User: How does this antibody Fv sit on its target, ribosomal protein S17 from Acrasis kona?

Target: MTNQRTSLIGRTLNILYKNYRGVVEKRRITIMSTFEGKTEYHPTHQQFIKAHYHERNDTRDFAVDDIIQFEFEEE

Starting design: VH: EVQLVESGGGLVQPGGSLRLSCAASGFRLIIYAMSWVRQAPGKGLEWVSVIDLDGNTNYADSVKGRFTISRHNSKNTLYLQMNSLRAEDTAVYYCARRYKSALVWGQGTTVTVSS VL: DIVMTQSPSFLSASVGDRVTITCRASQGVDSTLVAWYQQKPGKAPKLLIYAASILQSGVPSRFSGSGSGTEFTLTISSLQPEDFATYYCQQYESGGRVTFGQGTKLEIK

Backbone model:
Amino acid sequence: MTNQRTSLIGRTLNILYKNYRGVVEKRRITIMSTFEGKTEYHPTHQQFIKAHYHERNDTRDFAVDDIIQFEFEEE
Amino acid sequence: EVQLVESGGGLVQPGGSLRLSCAASGFRLIIYAMSWVRQAPGKGLEWVSVIDLDGNTNYADSVKGRFTISRHNSKNTLYLQMNSLRAEDTAVYYCARRYKSALVWGQGTTVTVSS
Amino acid sequence: DIVMTQSPSFLSASVGDRVTITCRASQGVDSTLVAWYQQKPGKAPKLLIYAASILQSGVPSRFSGSGSGTEFTLTISSLQPEDFATYYCQQYESGGRVTFGQGTKLEIK
């Protein structure tokens, strides 16, 4: 029937994110890609969003399970 | 508090159709991989389908071509459209959200396919 | 596809016993893709352990998991009456596919 195609790539999100030390902060990210795997701070296989991190003007990997809540910026 | 509540189960004849719903609360499902898992009476757990955060879908061979997983982002609801139902599709159907490489489960809704 | 095979299929034990349930994969798997679930009659499965050995929040410490390669175990160090349930192992596969063991029904004497 209906499979709503929603691409996250290119969307800008304001996320509430818990870092590896447990500190919760808001961050503004623009999604570049998604992947499964492990990272330096996340040794268990899981889902990630690779994104442009606007506050630092660099590229970072965000664990999906560490996003507490989010809003699309254009909505 | 994360919750998953399934609905839409019932009694249906072979060859019939049914759409299951899973209302998510406490999180927005669009960024998570979401799955359906079923359990026939007295049997074990059987994975049915997944929709991932990019919208890509996958299905167990036993349901390909008959079942369609989808989601409605503004309603925060996951769906399973089940067509051409067979007696072997009789089961409790669970909605599940991915957590790491494991699942967090809803309470299930019962589908019975019988003449 | 990877097949997960549990043993034993059925187990009867007394309160206070140490119980071990084994799950074997048909080929080697990354242990961080392995999980264990408890299911009580009429209820949904509940996550106990993920990544083979990490205890889910709120799960009693008498539950533990271990293993690598093709063999994984769930251990209950001192069986309690509320542990009567069916236990499933699980492996998460590429493409979001999930494979479950056939289950181990644990009865308390």
């Amino acid at each position: 029937m209906t499979n709503q195609r929603t691409s996250l790539i290119g969307r800008t999100l304001n996320i509430l994110y818990k870092n590896y030390r447990g500190v919760v902060e808001k961050r503004r990210i623009t999604i570049m890609s998604t992947f499964e795997g492990k990272t330096e701070y996340h040794p268990t296989h899981q889902q990630f969003i690779k994104a442009h991190y606007h506050e630092r003007n660099d590229t970072r990997d965000f664990a999906v399970d560490d996003i507490i809540q989010f809003e699309f910026e254009e909505e | 508090e994360v919750q998953l509540v399934e609905s839409g189960g019932g009694l249906v004849q072979p060859g019939g159709s049914l759409r299951l719903s899973c209302a998510a609360s406490g999180f927005r499902l669009i960024i998570y991989a979401m799955s359906w898992v079923r359990q026939a009476p007295g049997k074990g757990l059987e994975w049915v389908s997944v929709i991932d955060l990019d919208g890509n879908t996958n299905y167990a061979d036993s349901v390909k071509g008959r079942f369609t997983i989808s989601r409605h982002n503004s309603k925060n609801t996951l769906y399973l459209q089940m067509n051409s139902l067979r007696a072997e599709d009789t089961a409790v159907y669970y909605c599940a959200r991915r957590y790491k490489s494991a699942l967090v489960w809803g309470q299930g809704t019962t589908v019975t396919v019988s003449s | 596809d990877i097949v997960m095979t549990q043993s034993p299929s059925f187990l009867s034990a007394s309160v206070g016993d140490r119980v071990t349930i084994t799950c074997r994969a048909s080929q080697g798997v990354d242990s961080t893709l392995v999980a264990w679930y408890q299911q009580k009659p009429g209820k949904a499965p509940k996550l106990l352990i993920y990544a083979a050995s990490i205890l889910q929040s709120g799960v009693p410490s008498r539950f533990s998991g271990s293993g690598s390669g093709t063999e994984f175990t769930l251990t209950i160090s001192s069986l309690q009456p509320e542990d009567f349930a069916t236990y499933y192992c699980q492996q998460y596969e590429s493409g979001g596919r999930v494979t479950f063991g056939q289950g181990t029904k644990l009865e308390i004497k």

Reply: The structures are modeled, so read every effect on binding as a prediction, not a measurement. Numbering is sequential along each chain, and binder residues are marked VH or VL.

In CDR-H1, VH Arg28, Ile30, Ile31 and Tyr32 cover a hydrophobic patch formed by target Leu8, Val64, Ile67, Phe70 and Phe72. CDR-H2 rests against target Leu8 and Thr34. CDR-H3 meets a more polar surface, including target Glu36, Gln46 and Asp65, while VL reaches target Lys38, Thr44 and His45. This design is the initial reference, and a mutation is carried forward only if it improves on the current reference.

User: What does the first step, VH Arg28Tyr, do?

Reply: It is expected to hurt. The CDR-H1 arginine lies against target Phe70 and Phe72, whereas tyrosine keeps only Phe70. VH Ile30 also loses target Thr6 and Phe70, although the VH Ala33 backbone gains a hydrogen bond to target Gln47. Arginine's long, flexible side chain may span the rings better.

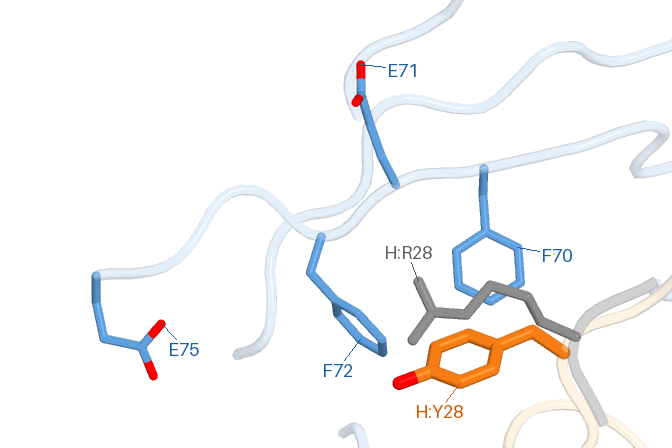
VH Arg28Tyr near target Phe70 and Phe72, with the old side chain gray, the new one orange and target residues blue. Dashes in these pictures mark polar contacts in a single prediction; only those that persist from model to model count as bonds in the text.

User: What about VL Gly96Asn, in CDR-L3?

Reply: Little change is expected, so glycine stays. It has no steady contact with the target, and asparagine only grazes target Glu36 and Gln47, while VH Ile30 loses target Thr6. The added amide apparently finds no firm partner.

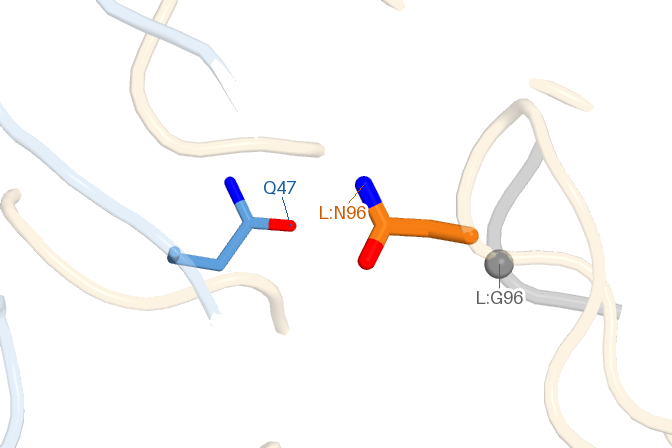
VL Gly96Asn beside target Gln47.

User: And VH Leu53Ala?

Reply: This mutation is expected to hurt. The CDR-H2 leucine nestles against target Leu8 and Thr34, which alanine hardly reaches. VH Ile30 again loses target Thr6, and VH Ala33 gains its backbone bond to target Gln47. The likely cost is lost nonpolar packing.

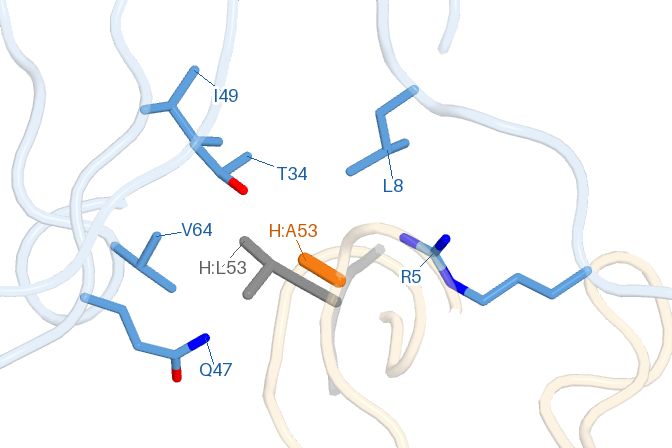
VH Leu53Ala with target Leu8, Thr34, Gln47 and Ile49.

User: How does VH Arg98Tyr fare in CDR-H3?

Reply: It is expected to make little difference, and the reference stands. Arginine forms a salt bridge with target Glu36 and leans on Gln47; tyrosine gives these up and merely brushes target Asp65. However, VL Tyr92 now hydrogen-bonds to target Glu36, VH Ser101 gains a hydrogen bond to target His45, and VH Lys100 reaches target Thr44. These gains may offset the missing salt bridge.

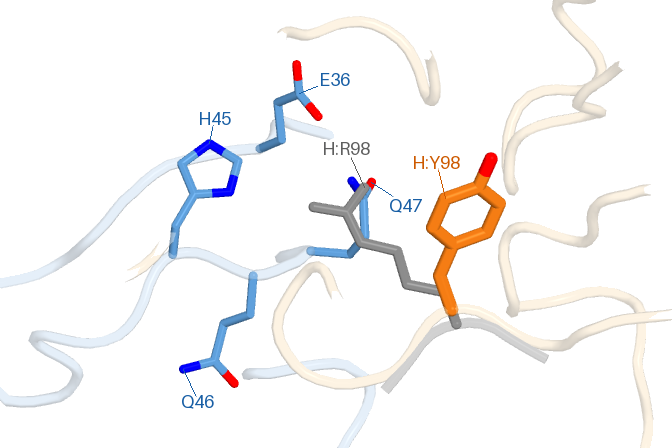
VH Arg98Tyr with target Glu36, His45 and Gln47.

User: What happens with VL Asp30Glu?

Reply: The change is expected to hurt. Either acid at this CDR-L1 position pairs with target Lys38. With glutamate, though, VL Thr32 loses its contact with target Thr44 and its hydrogen bond to the target His45 backbone, and VH Arg28 loses target Phe72. Fitting a longer side chain into the same salt bridge may displace other contacts.

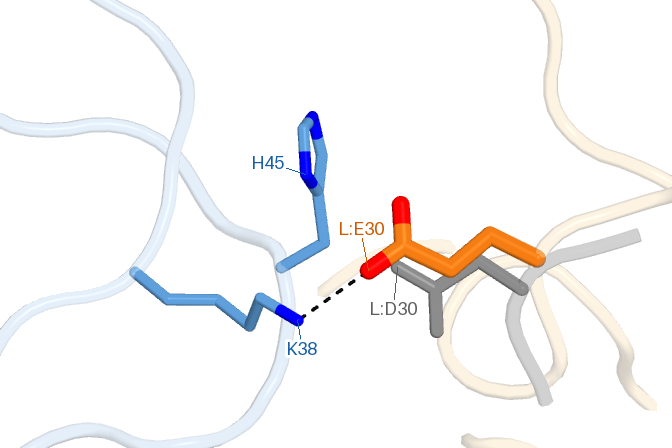
VL Asp30Glu near target Lys38 and His45.

User: And VH Lys100Gly?

Reply: This step is expected to hurt badly. The CDR-H3 backbone keeps its hydrogen bond to target Asp65, but lysine's packing against target Gln46 disappears with nothing in its place. Glycine may also make the loop more flexible and costlier to order on binding.

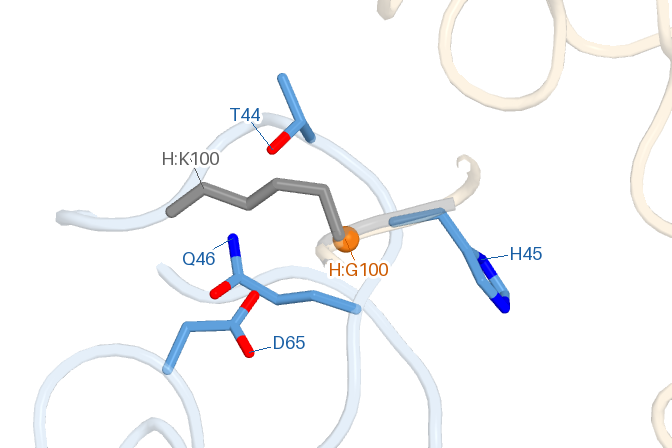
VH Lys100Gly with target Gln46 and Asp65.

User: What does VH Arg28Trp do?

Reply: It is expected to hurt a great deal. Like tyrosine, tryptophan holds target Phe70 and misses Phe72, and the bond from VH Ala33 to target Gln47 appears again. A larger ring seems no substitute for arginine's flexible reach.

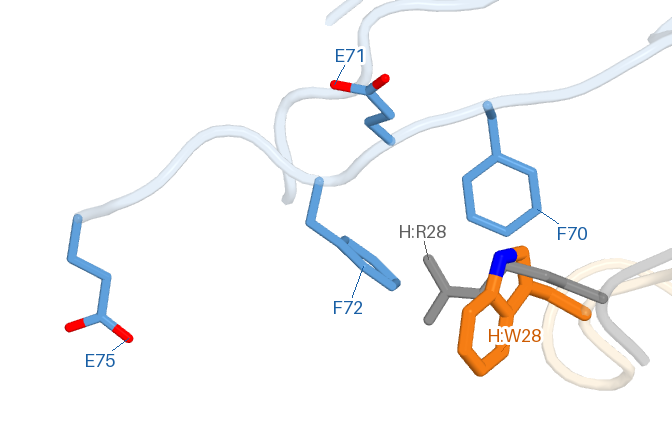
VH Arg28Trp beside target Phe70, Phe72 and Glu75.

User: And VH Arg28Ile?

Reply: Isoleucine, too, is expected to hurt severely. It shows the same pattern, keeping target Phe70, losing Phe72 and bringing in the VH Ala33 bond. All three replacements also remove a positive charge near target Glu75, which may contribute. The contacts do not explain why tyrosine costs less.

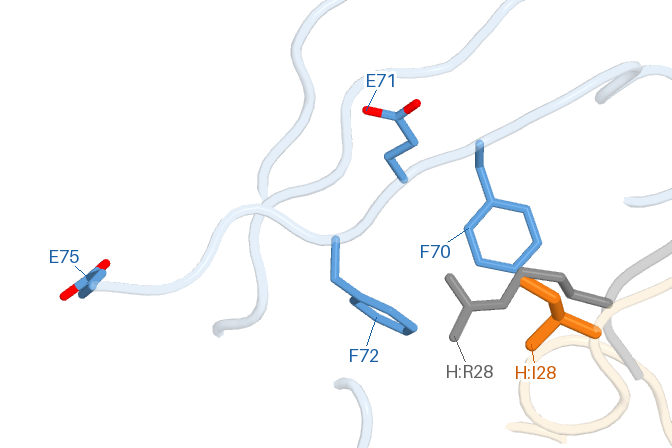
VH Arg28Ile beside target Phe70, Phe72 and Glu75.

User: How about VH Lys100Asn?

Reply: Predicted binding is about the same, so lysine stays. Asparagine preserves the backbone bond to target Asp65 and trades packing on target Gln46 for a hydrogen bond to Thr44. Set beside glycine, this suggests the position needs a side chain that engages the target, though not necessarily a charged one.

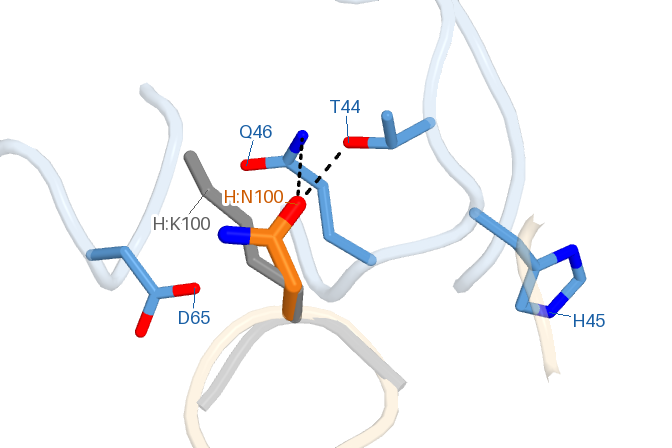
VH Lys100Asn with target Thr44, Gln46 and Asp65.

User: What comes of VH Gly55Glu, in CDR-H2?

Reply: It is expected to help, and this design becomes the reference. Glycine makes no lasting contact, and glutamate only skims target Thr6, so direct contacts explain little. Attraction between the new carboxylate and nearby target Arg5 is one possibility.

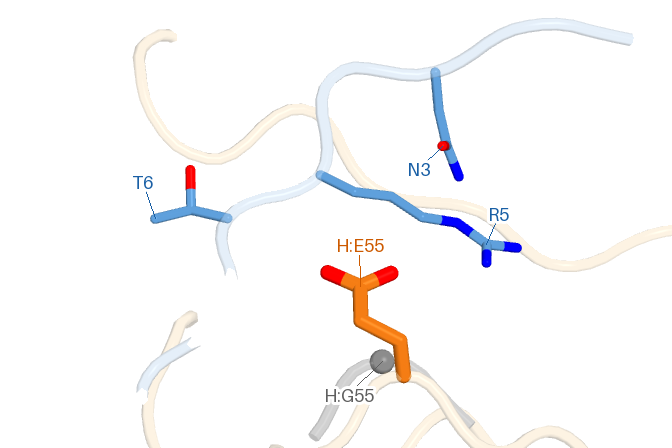
VH Gly55Glu near target Asn3, Arg5 and Thr6.

User: On that reference, what does VH Ser101Ala do?

Reply: This mutation is expected to help and is carried forward with VH Glu55. The CDR-H3 serine hydrogen-bonds to the backbone of target His45, while alanine touches that residue only lightly. Losing a bond does not explain a gain; perhaps the hydroxyl's bond never repays the cost of shedding its water.

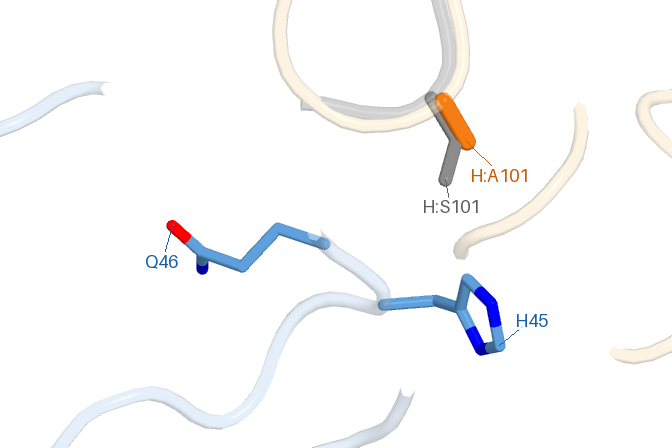
VH Ser101Ala beside target His45 and Gln46.

User: And VH Tyr99Gln?

Reply: It is expected to hurt greatly. The CDR-H3 tyrosine rests on target Asp65, which glutamine scarcely meets. Target Gln47 also loses contact with VH Leu53 and gains it with VH Arg98. The broad ring probably supplies a packing surface that a flexible amide cannot.

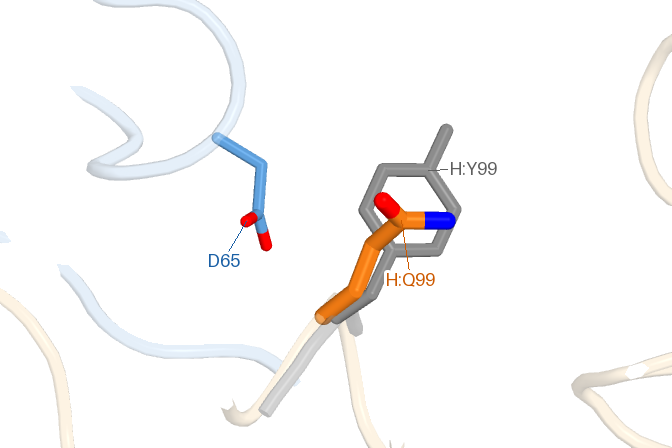
VH Tyr99Gln beside target Asp65.

User: What about VH Asp54Asn?

Reply: No real change is expected, and aspartate remains. Asparagine keeps this CDR-H2 position's hydrogen bond to target Thr34, though not the accompanying packing. The hydrogen bond seems to matter more than the charge.

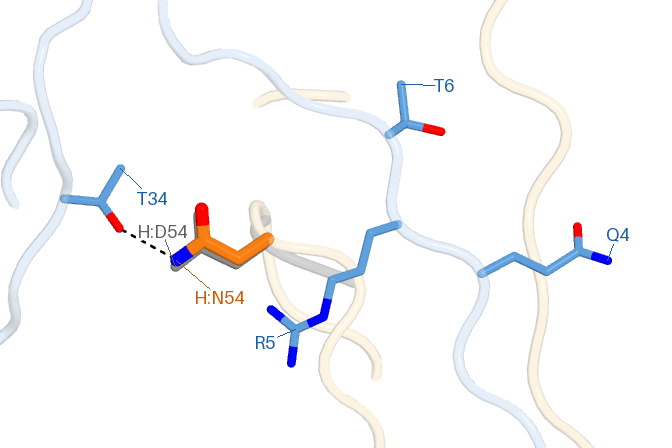
VH Asp54Asn with target Arg5, Thr6 and Thr34.

User: How does VH Arg98Asn fare?

Reply: That step is expected to hurt sharply. The salt bridge to target Glu36 goes, leaving a glancing contact with target Asp65. VH Ala101 settles against target His45, but VL Thr32 loses its bond to that residue's backbone. Unlike with tyrosine, no other binder residue picks up target Glu36, which may explain the difference, although the reference has also changed.

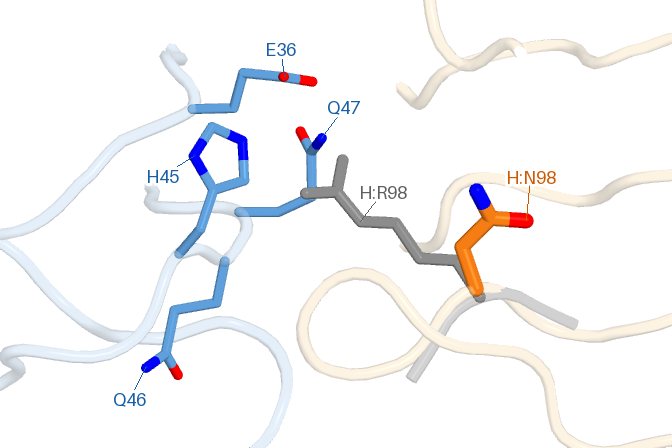
VH Arg98Asn with target Glu36, His45 and Gln47.

User: And VH Tyr99Met?

Reply: Methionine is expected to hurt, though less than glutamine. It also loses most of tyrosine's contact with target Asp65, and target Gln47 again shifts from VH Leu53 to VH Arg98. VL Thr32 loses target Lys38 as well. A nonpolar chain may replace part of what the ring provides.

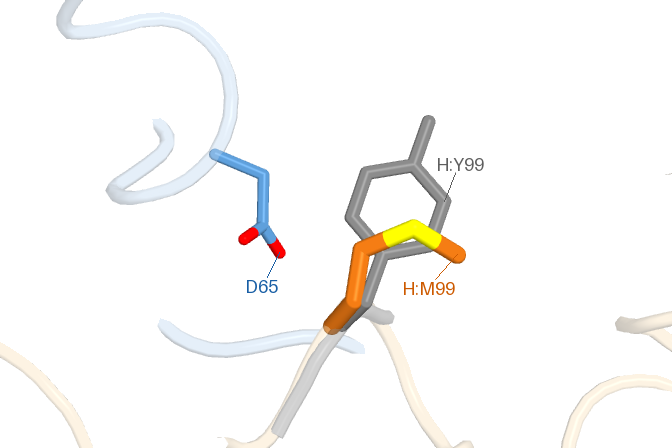
VH Tyr99Met beside target Asp65.

User: What does VL Leu33Thr do?

Reply: It is expected to help, and it joins the reference. Both side chains at this CDR-L1 position sit against target His45. With threonine, VH Lys100 gains packing on target Asp65, while VL Thr32 loses target Lys38. A smaller, more polar residue may suit the histidine and let CDR-H3 settle closer.

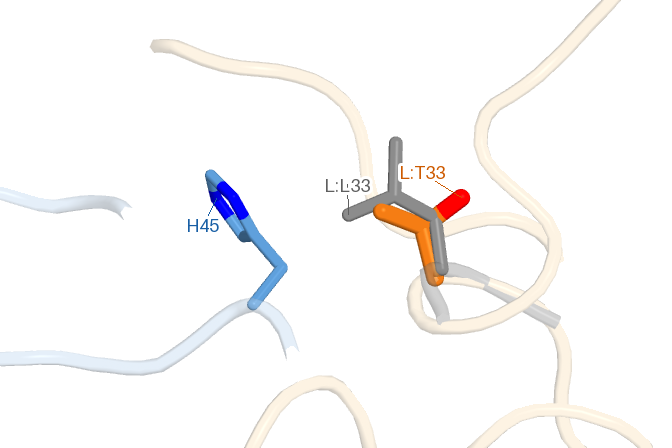
VL Leu33Thr beside target His45.

User: Which design is best overall?

Reply: The one carrying VH Gly55Glu + VH Ser101Ala + VL Leu33Thr, which is predicted to bind far better than the starting design.

Final design: VH: EVQLVESGGGLVQPGGSLRLSCAASGFRLIIYAMSWVRQAPGKGLEWVSVIDLDENTNYADSVKGRFTISRHNSKNTLYLQMNSLRAEDTAVYYCARRYKAALVWGQGTTVTVSS VL: DIVMTQSPSFLSASVGDRVTITCRASQGVDSTTVAWYQQKPGKAPKLLIYAASILQSGVPSRFSGSGSGTEFTLTISSLQPEDFATYYCQQYESGGRVTFGQGTKLEIK

Its interface is modeled with confidence. VH Glu55 lies against target Arg5, and VH Arg28 forms a salt bridge with target Glu75 while still covering Phe70 and Phe72.

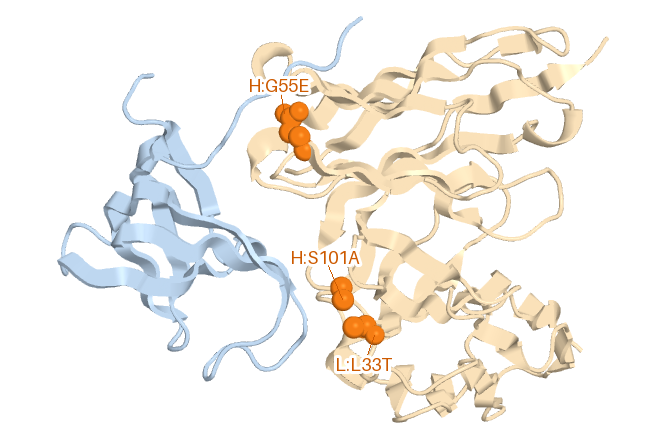
The whole final complex, with the target pale blue, the binder pale orange and the side chains that differ from the start as orange spheres.

User: So what does this target want from a binder?

Reply: On the hydrophobic patch, the predictions favor arginine at VH 28, spanning target Phe70 and Phe72, and leucine's bulk at VH 53 against target Leu8 and Thr34. VH Ile30, Ile31 and Tyr32 also cover the patch, though no step tests them.

On the polar surface, they favor a partner for target Glu36, supplied directly by VH Arg98, and tyrosine's ring at VH 99 against target Asp65. VH 100 accepts lysine or asparagine, and VH 54 accepts aspartate or asparagine to hydrogen-bond with target Thr34. Aspartate is the preferred acid at VL 30 for target Lys38. The expected gains come from glutamate at VH 55 near target Arg5 and from small side chains around target His45: alanine at VH 101 and threonine at VL 33.

The predictions argue against aromatic or branched replacements for VH Arg28, trimming VH Leu53 to alanine or VH Lys100 to glycine, asparagine at VH 98, flexible chains in place of VH Tyr99, and lengthening VL Asp30.